Changing a minibinder against the autoproteolytic subunit of DNA polymerase V

The target is the autoproteolytic subunit of the error-prone translesion DNA polymerase V of Enterobacteriaceae: MATFSAFENPAQDFITSRIDLNELLAPNQNSIYYFKAAGECMIEGGISEGDLLVVDSSLNPEHGCIVIAVVEAEFIVRQLHLHPVVQLTPLNVKFKPIIIANEDTLDIFGVVTFIIKSAK

The starting design is an 85-residue minibinder: GPVEYSEEEWREIEEAVEKLEKKLIKKLIEGGKVSENAIKAIRNFLREILAYAKELDDYDNIYVESPNGKSIPLKELIEELANLQ

Predicted complex (target, then binder):
């Protein structure tokens, strides 16, 4: 996990026993968005319909991140794979990945940093 | 079975979250090392989760999970934050 160091740290100030809240300390609040998950494309990755996703649009997406992407003018939730080919991968075997032939057309709105769930 | 919370119980939960927000803001300001944006971020995060829990009428079964699989129930998160040194 990347160490938070804004304003000279310490990054430990917002780490609970199980969750590191320092990821909410984006440079400004305008980069944090809340999305309701829809559909079943990510259910094998622990994201179910109705979950509340916390998304940071200021982060550089990396291989393996869960992202909100824009495809055909719609927001979708996928895992980003950058190699061997660029693709937006569902975490559900029933759905097919979206292959991005030209990396310049990859449109990532933001990175999912937390998932808020109901256990029932 | 489903948990039904009265309006009074929800008000008590909301007041506890508000008190926690004020405590965190006070500690951050007294420390002098964290921006107003950081304070706003924590406040907004807690309020969005509480609104989500209230929408579902379920406080006991809400939890926060990171993509790497670590998770904490909302009740425990609020308690741990209230006890930060």
């Amino acid at each position: 996990m990347a160490t938070f160091s804004a304003f000279e740290n310490p990054a430990q100030d917002f780490i609970t026993s199980r969750i590191d809240l320092n990821e909410l300390l984006a440079p400004n609040q305008n980069s944090i968005y809340y999305f309701k998950a829809a559909g079943e494309c990510m259910i094998e990755g622990g994201i179910s319909e109705g979950d509340l996703l916390v998304v940071d649009s200021s982060l550089n997406p990396e291989h393996g991140c869960i992202v909100i992407a824009v495809v055909e003018a719609e927001f979708i939730v996928r895992q980003l794979h950058l190699h061997p080919v660029v693709q937006l991968t569902p975490l559900n075997v029933k759905f097919k990945p979206i292959i991005i032939a030209n990396e310049d057309t990859l449109d990532i709105f933001g990175v999912v940093t937390f998932i808020i769930k109901s256990a029932k | 079975g489903p948990v039904e919370y009265s309006e009074e119980e929800w008000r008590e939960i909301e007041e506890a979250v508000e008190k926690l927000e004020k405590k965190l803001i006070k500690k951050l300001i007294e420390g002098g090392k964290v921006s107003e944006n950081a304070i706003k971020a924590i406040r907004n995060f807690l309020r969005e989760i509480l609104a989500y829990a209230k929408e579902l009428d379920d406080y006991d079964n809400i939890y926060v999970e990171s993509p790497n699989g670590k998770s904490i129930p909302l009740k425990e998160l609020i308690e741990e934050l209230a006890n930060l040194q």

All structures and outcomes here come from computation, and none has been measured in an experiment.

The site offers an exposed strand edge and a hydrophobic face. The binder's first strand pairs with the backbone of target I115 and K117, while its second helix lays F45, I49 and Y52 across target L21, L24, L52 and I116. At the rim, binder E55 and E76 form salt bridges with target K36 and R18, respectively. Each step applies several changes to the best design so far, the incumbent, and they carry forward only if the variant comes out ahead.

Step 1, L28I/S35Y/L84I, comes out behind in the prediction. Binder I28 keeps target F14 and adds F7, and the new tyrosine hydrogen-bonds to the backbone of target S5. However, the second helix loses contacts with target L25, Q29 and V54, which may outweigh those gains.

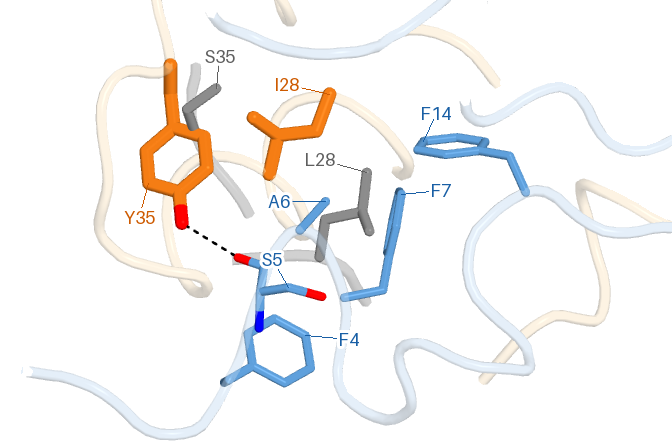
S35Y and L28I near target S5, F7 and F14, with old side chains gray, new ones orange and target residues blue. Here and below, any dashes link polar atoms that lie close in one sampled model; a bond that most other predictions lack is treated as absent in the text.

Step 2 tries E48D/Y52L/Y63H and is predicted to impair binding severely. The variant cannot be placed reliably, so only the old contacts offer clues. Binder E48 rested on target Y34, while Y52 covered target K36, L52 and I116 and hydrogen-bonded to the G50 backbone. A leucine side chain cannot make that bond.

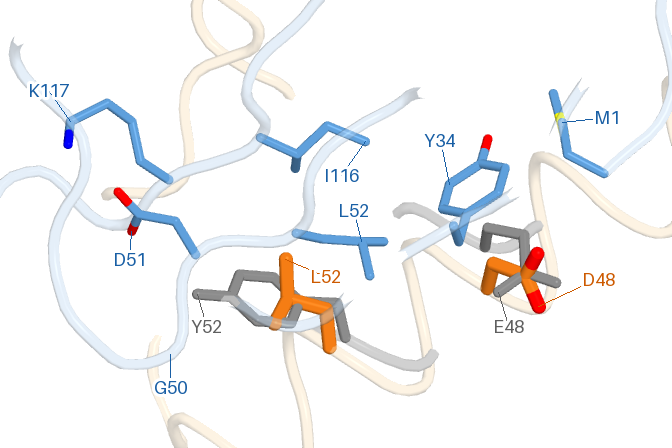
Y52L and E48D with target Y34, G50, L52 and I116.

With I62M/V64Y/P73E, step 3 falls far behind, again without a trustworthy model of the complex. Binder I62 lay against target S118, and V64 against target F114 and I116. Both are beta-branched residues that suit a strand, and tyrosine may be too bulky for the valine's place.

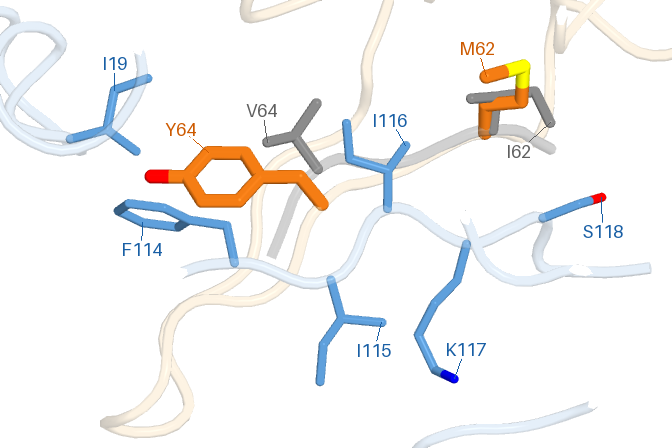
V64Y and I62M beside target F114, I116 and S118.

Step 4, E48M/Y63A/L81Y, is predicted to impair binding. Binder A63 preserves the backbone pairing but gives up the ring's packing on target K117 and A119. Binder M48 still meets target Y34, and Y81 adds a hydrogen bond to target N22. The cost may lie partly in the second helix, which loses contacts with target L25, P27 and Q29.

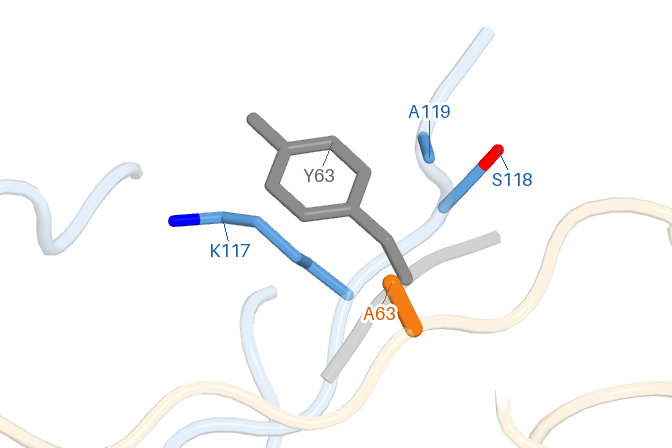
Y63A alongside target K117, S118 and A119.

I42L/Y63R/E65K, in step 5, finishes about level with the incumbent, which stays. Binder residue 42 trades target F14 for L25. Binder R63 and K65 retain their backbone bonds, and the lysine also leans on target I115. Strand pairing uses the main chain, which may explain the tolerance for these new side chains.

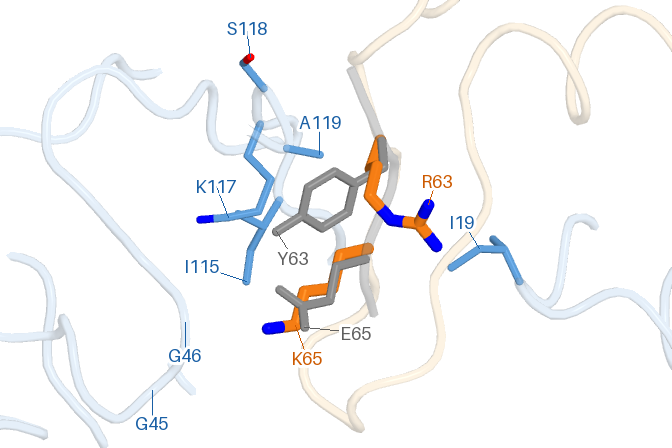
Y63R and E65K along target I115, K117 and A119.

Step 6 introduces I62Y/P67L/L77Y, and the prediction puts it far behind. No dependable arrangement emerges. Previously, binder I62 touched target S118 and P67 touched target T113, while L77 only grazed the site. Crowding by the tyrosines is possible, but the cause cannot be identified.

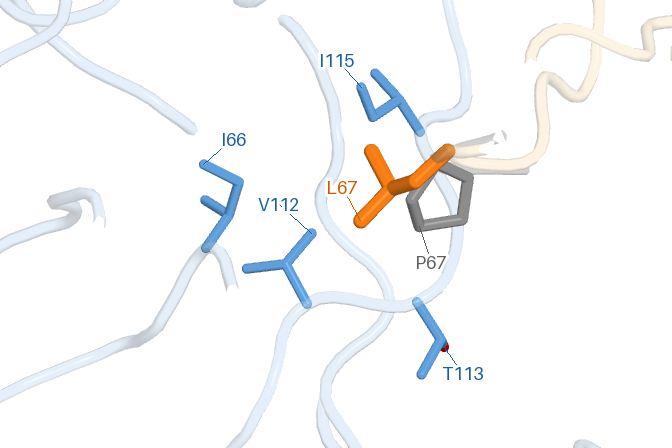
P67L near target V112, T113 and I115.

For step 7, K33W/Y52Q/E55W, the predicted loss of binding is large. The new contacts are uncertain, but tryptophan cannot reproduce the salt bridge from binder E55 to target K36, and glutamine lacks the broad ring that Y52 laid over target L52 and I116.

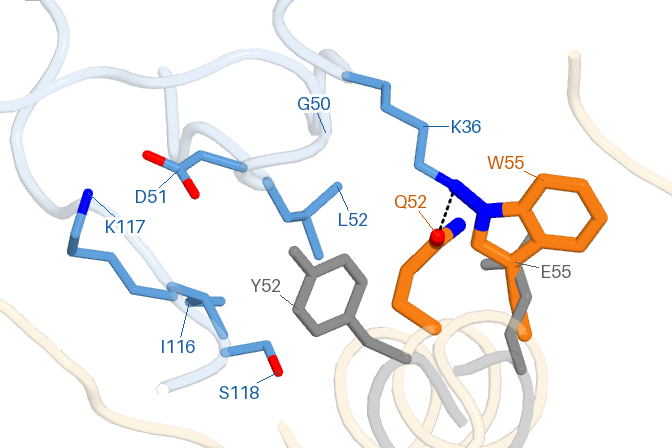
Y52Q and E55W with target K36, G50, L52 and I116.

Step 8 makes D58S/V64T/K70E and comes out behind. Binder S58 loses the hydrogen bond to target S118, and E70 draws away from target R18 despite their opposite charges. Binder T64 still meets target F114 and I116, though its hydroxyl probably suits them less well than a methyl. The whole binder also shifts.

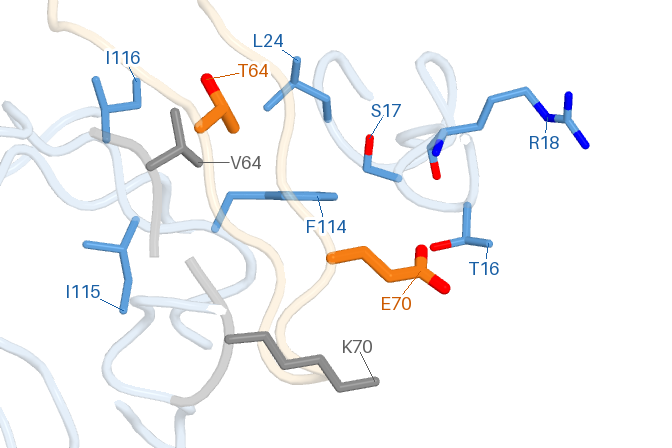
V64T and K70E near target R18, F114 and I116.

Y52L/E76L/L84F leaves step 9 far behind in the prediction. Leucine at binder position 52 keeps only target I116, and L76 gives up the salt bridge to target R18. The binder moves, and the new packing of its F84 on target L21 and L25 apparently cannot compensate.

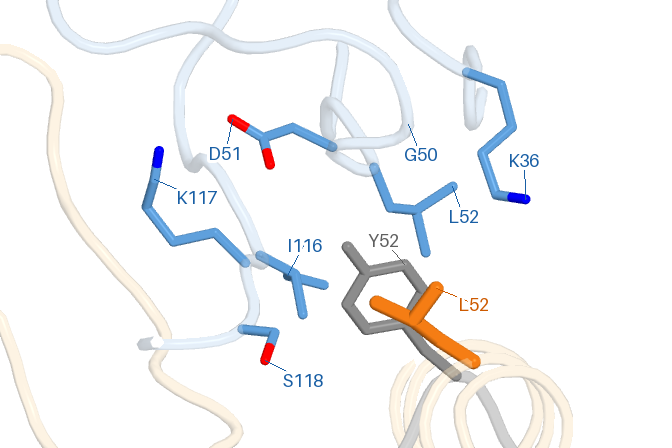
Y52L among target K36, G50, L52 and I116.

Step 10, I49S/Y63Q/I72V, is predicted to impair binding greatly, and the binder finds no convincing placement. Its I49 had covered target I116, and its I72 had met target R18 and I19. Shrinking both plausibly removes nonpolar packing from separate parts of the site.

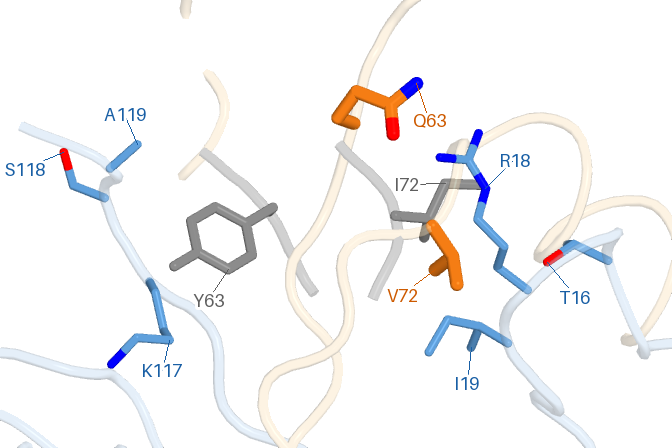
Y63Q and I72V, laid onto the earlier design's pose, near target R18, I19, K117 and A119.

Step 11 tries D57N/E65R/K70G and comes out ahead in the prediction. Binder R65 keeps the pairing with target I115 and adds hydrogen bonds to the backbone of target G45 and G46. Arginine's long side chain can donate to carbonyl oxygens, as glutamate cannot, making it a plausible but unisolated source of the gain. Binder N57 has no stable contact, and G70 only brushes target R18 and I19. All three changes enter the incumbent.

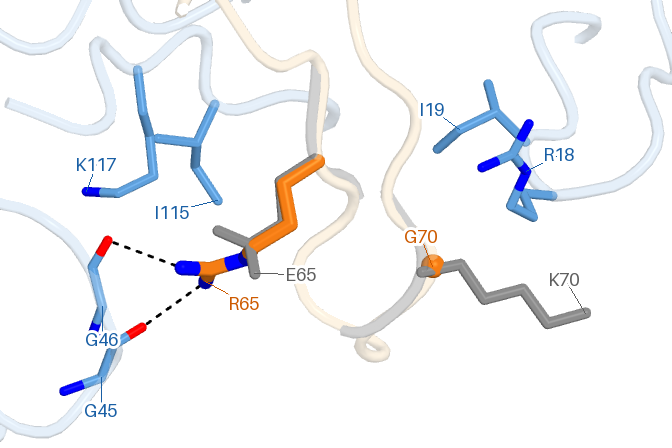
E65R and K70G with target R18, G45, G46 and I115.

In step 12, E48R/E55D/I72A drops far behind the new incumbent. Binder R48 still lies on target Y34, but D55 loses the salt bridge to target K36 despite keeping its charge, suggesting that reach matters. Binder A72 also surrenders most of the packing against target R18 and I19.

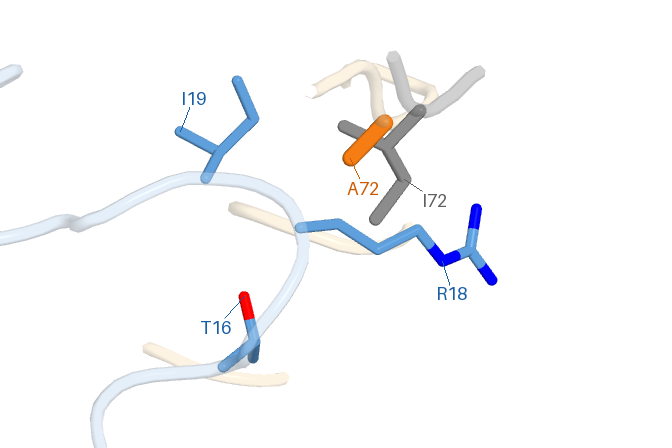
I72A beside target T16, R18 and I19.

Step 13, N44Q/L56K/P67K, leaves predicted binding essentially unchanged and is not kept. Binder Q44 reaches target Y34, and K67 forms a backbone bond with target T113, plausibly through the amide hydrogen that proline lacks. Lost bonds from binder Y52 to target G50 and from binder R65 to target G46 may cancel these gains.

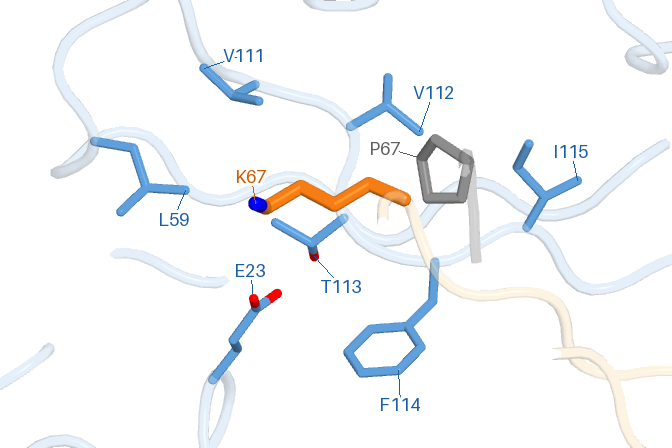
P67K next to target V112, T113 and I115.

K27P/N37S/F45M, in step 14, is predicted to impair binding sharply. Binder S37 loses the hydrogen bond to target P27, and M45 keeps target L24 but lets go of L21 as the binder shifts. Binder position 27 has no steady contact before or after, but proline there could distort the first helix.

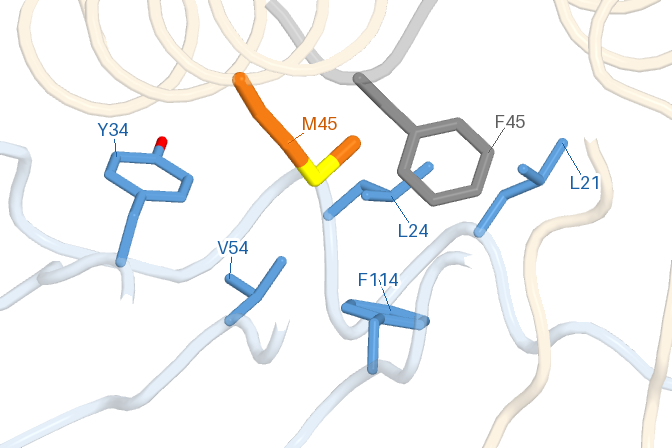
F45M among target L21, L24, Y34 and F114.

Step 15 brings I42T/F45L/Y63D and trails the incumbent in the prediction. Binder L45 loses target L21 while picking up V54, and T42 exchanges its old packing for contact with target L25 and a bond to the L24 backbone. Binder D63 stays paired but leaves target A119. Both replacements for F45 have lost target L21, suggesting that the ring helps span this patch.

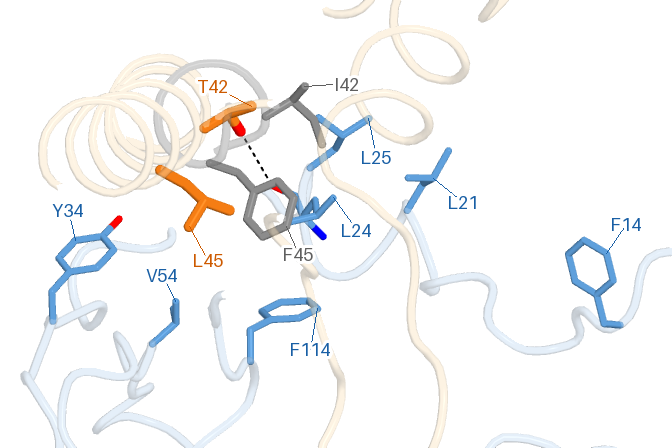
F45L and I42T with target L21, L24, L25 and V54.

Step 16, Y52L/E80Q/L84I, comes out far behind. Once more, leucine retains only target I116 from the tyrosine's contacts. Binder Q80 also loses the hydrogen bonds to target S17 and the incumbent's salt bridge from this position to target R18, so the damage may be shared.

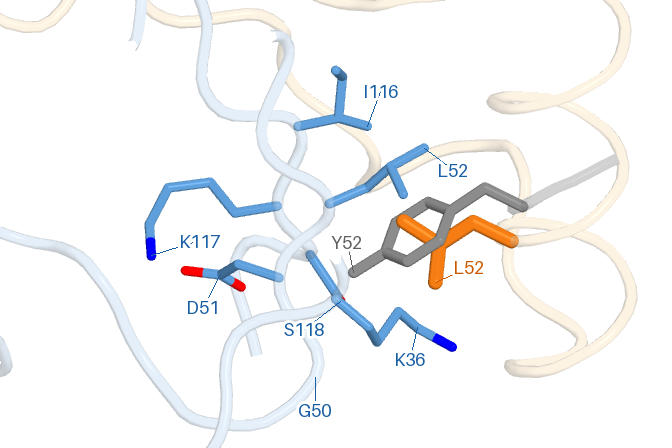
Y52L facing target K36, G50, L52 and I116.

With L28V/D58E/R65P, step 17 suffers a large predicted loss, and its bound geometry is unresolved. Proline removes both the backbone hydrogen available for pairing with target I115 and the side chain that reached target G45 and G46. The contacts of binder L28 with target F14, and of D58 with target S118 and K120, may suffer too.

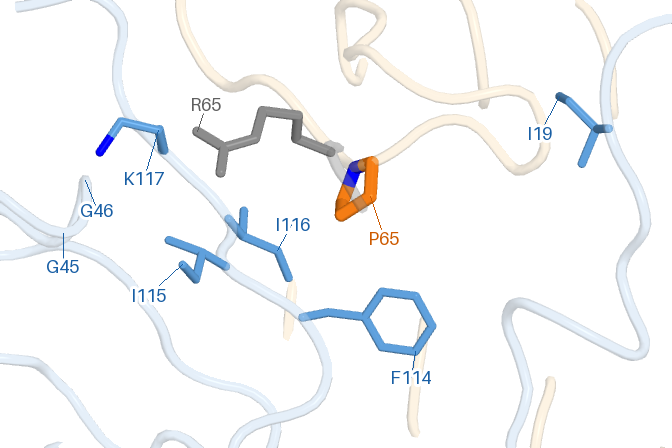
R65P near target G45, G46 and I115.

Step 18 makes I42L/N61G/Y63R and is predicted to improve binding, becoming the incumbent. Binder L42 and R63 actually pack less than their predecessors, while G61 and R63 keep their backbone bonds to target A119 and K117. The gains are nearby: the backbones of binder L56 and N57 bond to target K120, and D58 bonds to the backbone of target A119. Glycine may let the loop settle closer. I42L and Y63R appeared in the neutral step 5, which points toward N61G, although the other residues differed too.

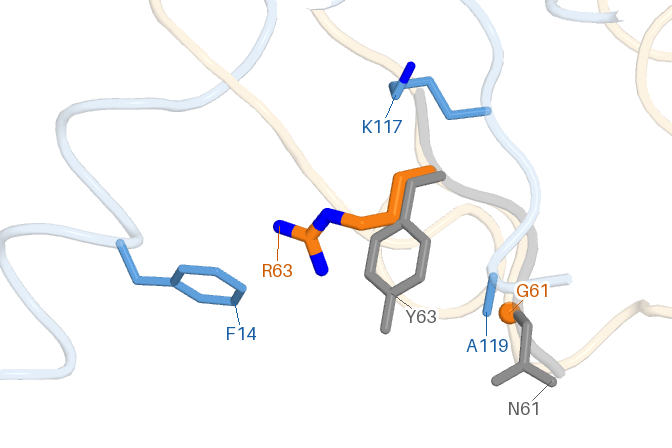
Y63R and N61G with target K117 and A119.

Step 19, E48Y/R63Q/P73M, comes out behind in the prediction. Binder Y48 still meets target Y34, Q63 remains paired with target K117, and M73 makes only glancing contact. These contacts explain little, though the bonds from binder L56 and N57 to target K120 disappear.

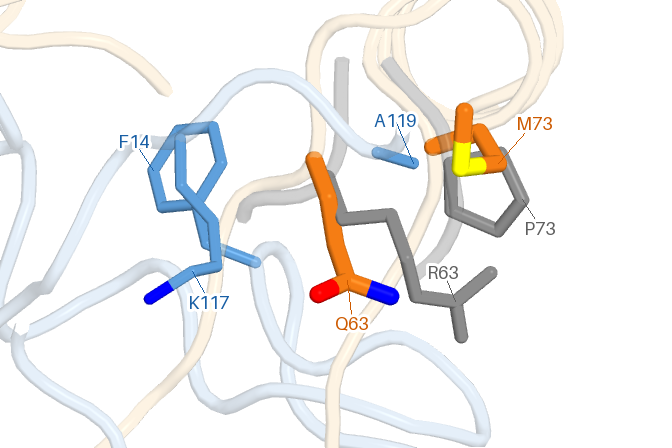
R63Q and P73M near target K117 and A119.

The best design overall comes from step 18 and carries I42L/D57N/N61G/Y63R/E65R/K70G: GPVEYSEEEWREIEEAVEKLEKKLIKKLIEGGKVSENAIKALRNFLREILAYAKELNDYDGIRVRSPNGGSIPLKELIEELANLQ

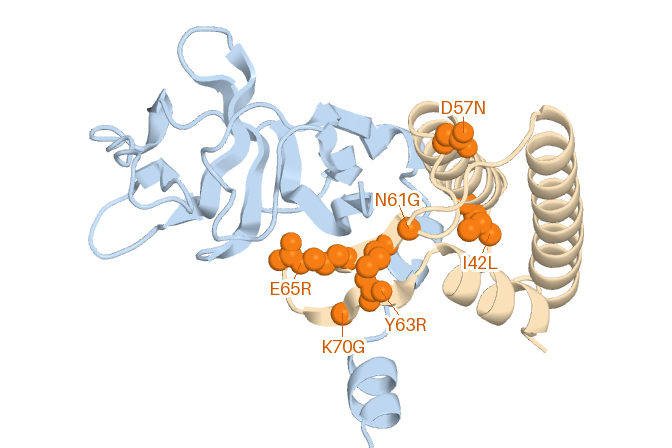
The final complex, with the target pale blue, the binder pale orange and side chains that differ from the start as orange spheres.

Because changes always came in groups, the preferences at single positions are inferences. The predictions favor a binder strand whose positions 61, 63 and 65 pair with target A119, K117 and I115. The favored combination has flexible glycine at 61, hydrophobic, beta-branched I62 and V64, and arginine at 65 reaching target G45 and G46, with binder D58 holding target S118 nearby. Position 63 keeps its pairing with many side chains, though that alone does not preserve predicted binding.

On the hydrophobic face, the predictions favor aromatic F45 against target L21 and L24, isoleucine at 49 against target I116, and Y52 for both packing and a bond to target G50. At the rim, they favor isoleucine at 72 against target R18 and I19, with glutamates at 55 for target K36 and at 76 and 80 for target R18. They disfavor designs that replace binder F45 or Y52, shrink those isoleucines, shorten or neutralize those glutamates, put tyrosine at 62 or 64, or introduce proline into the first helix or the pairing strand.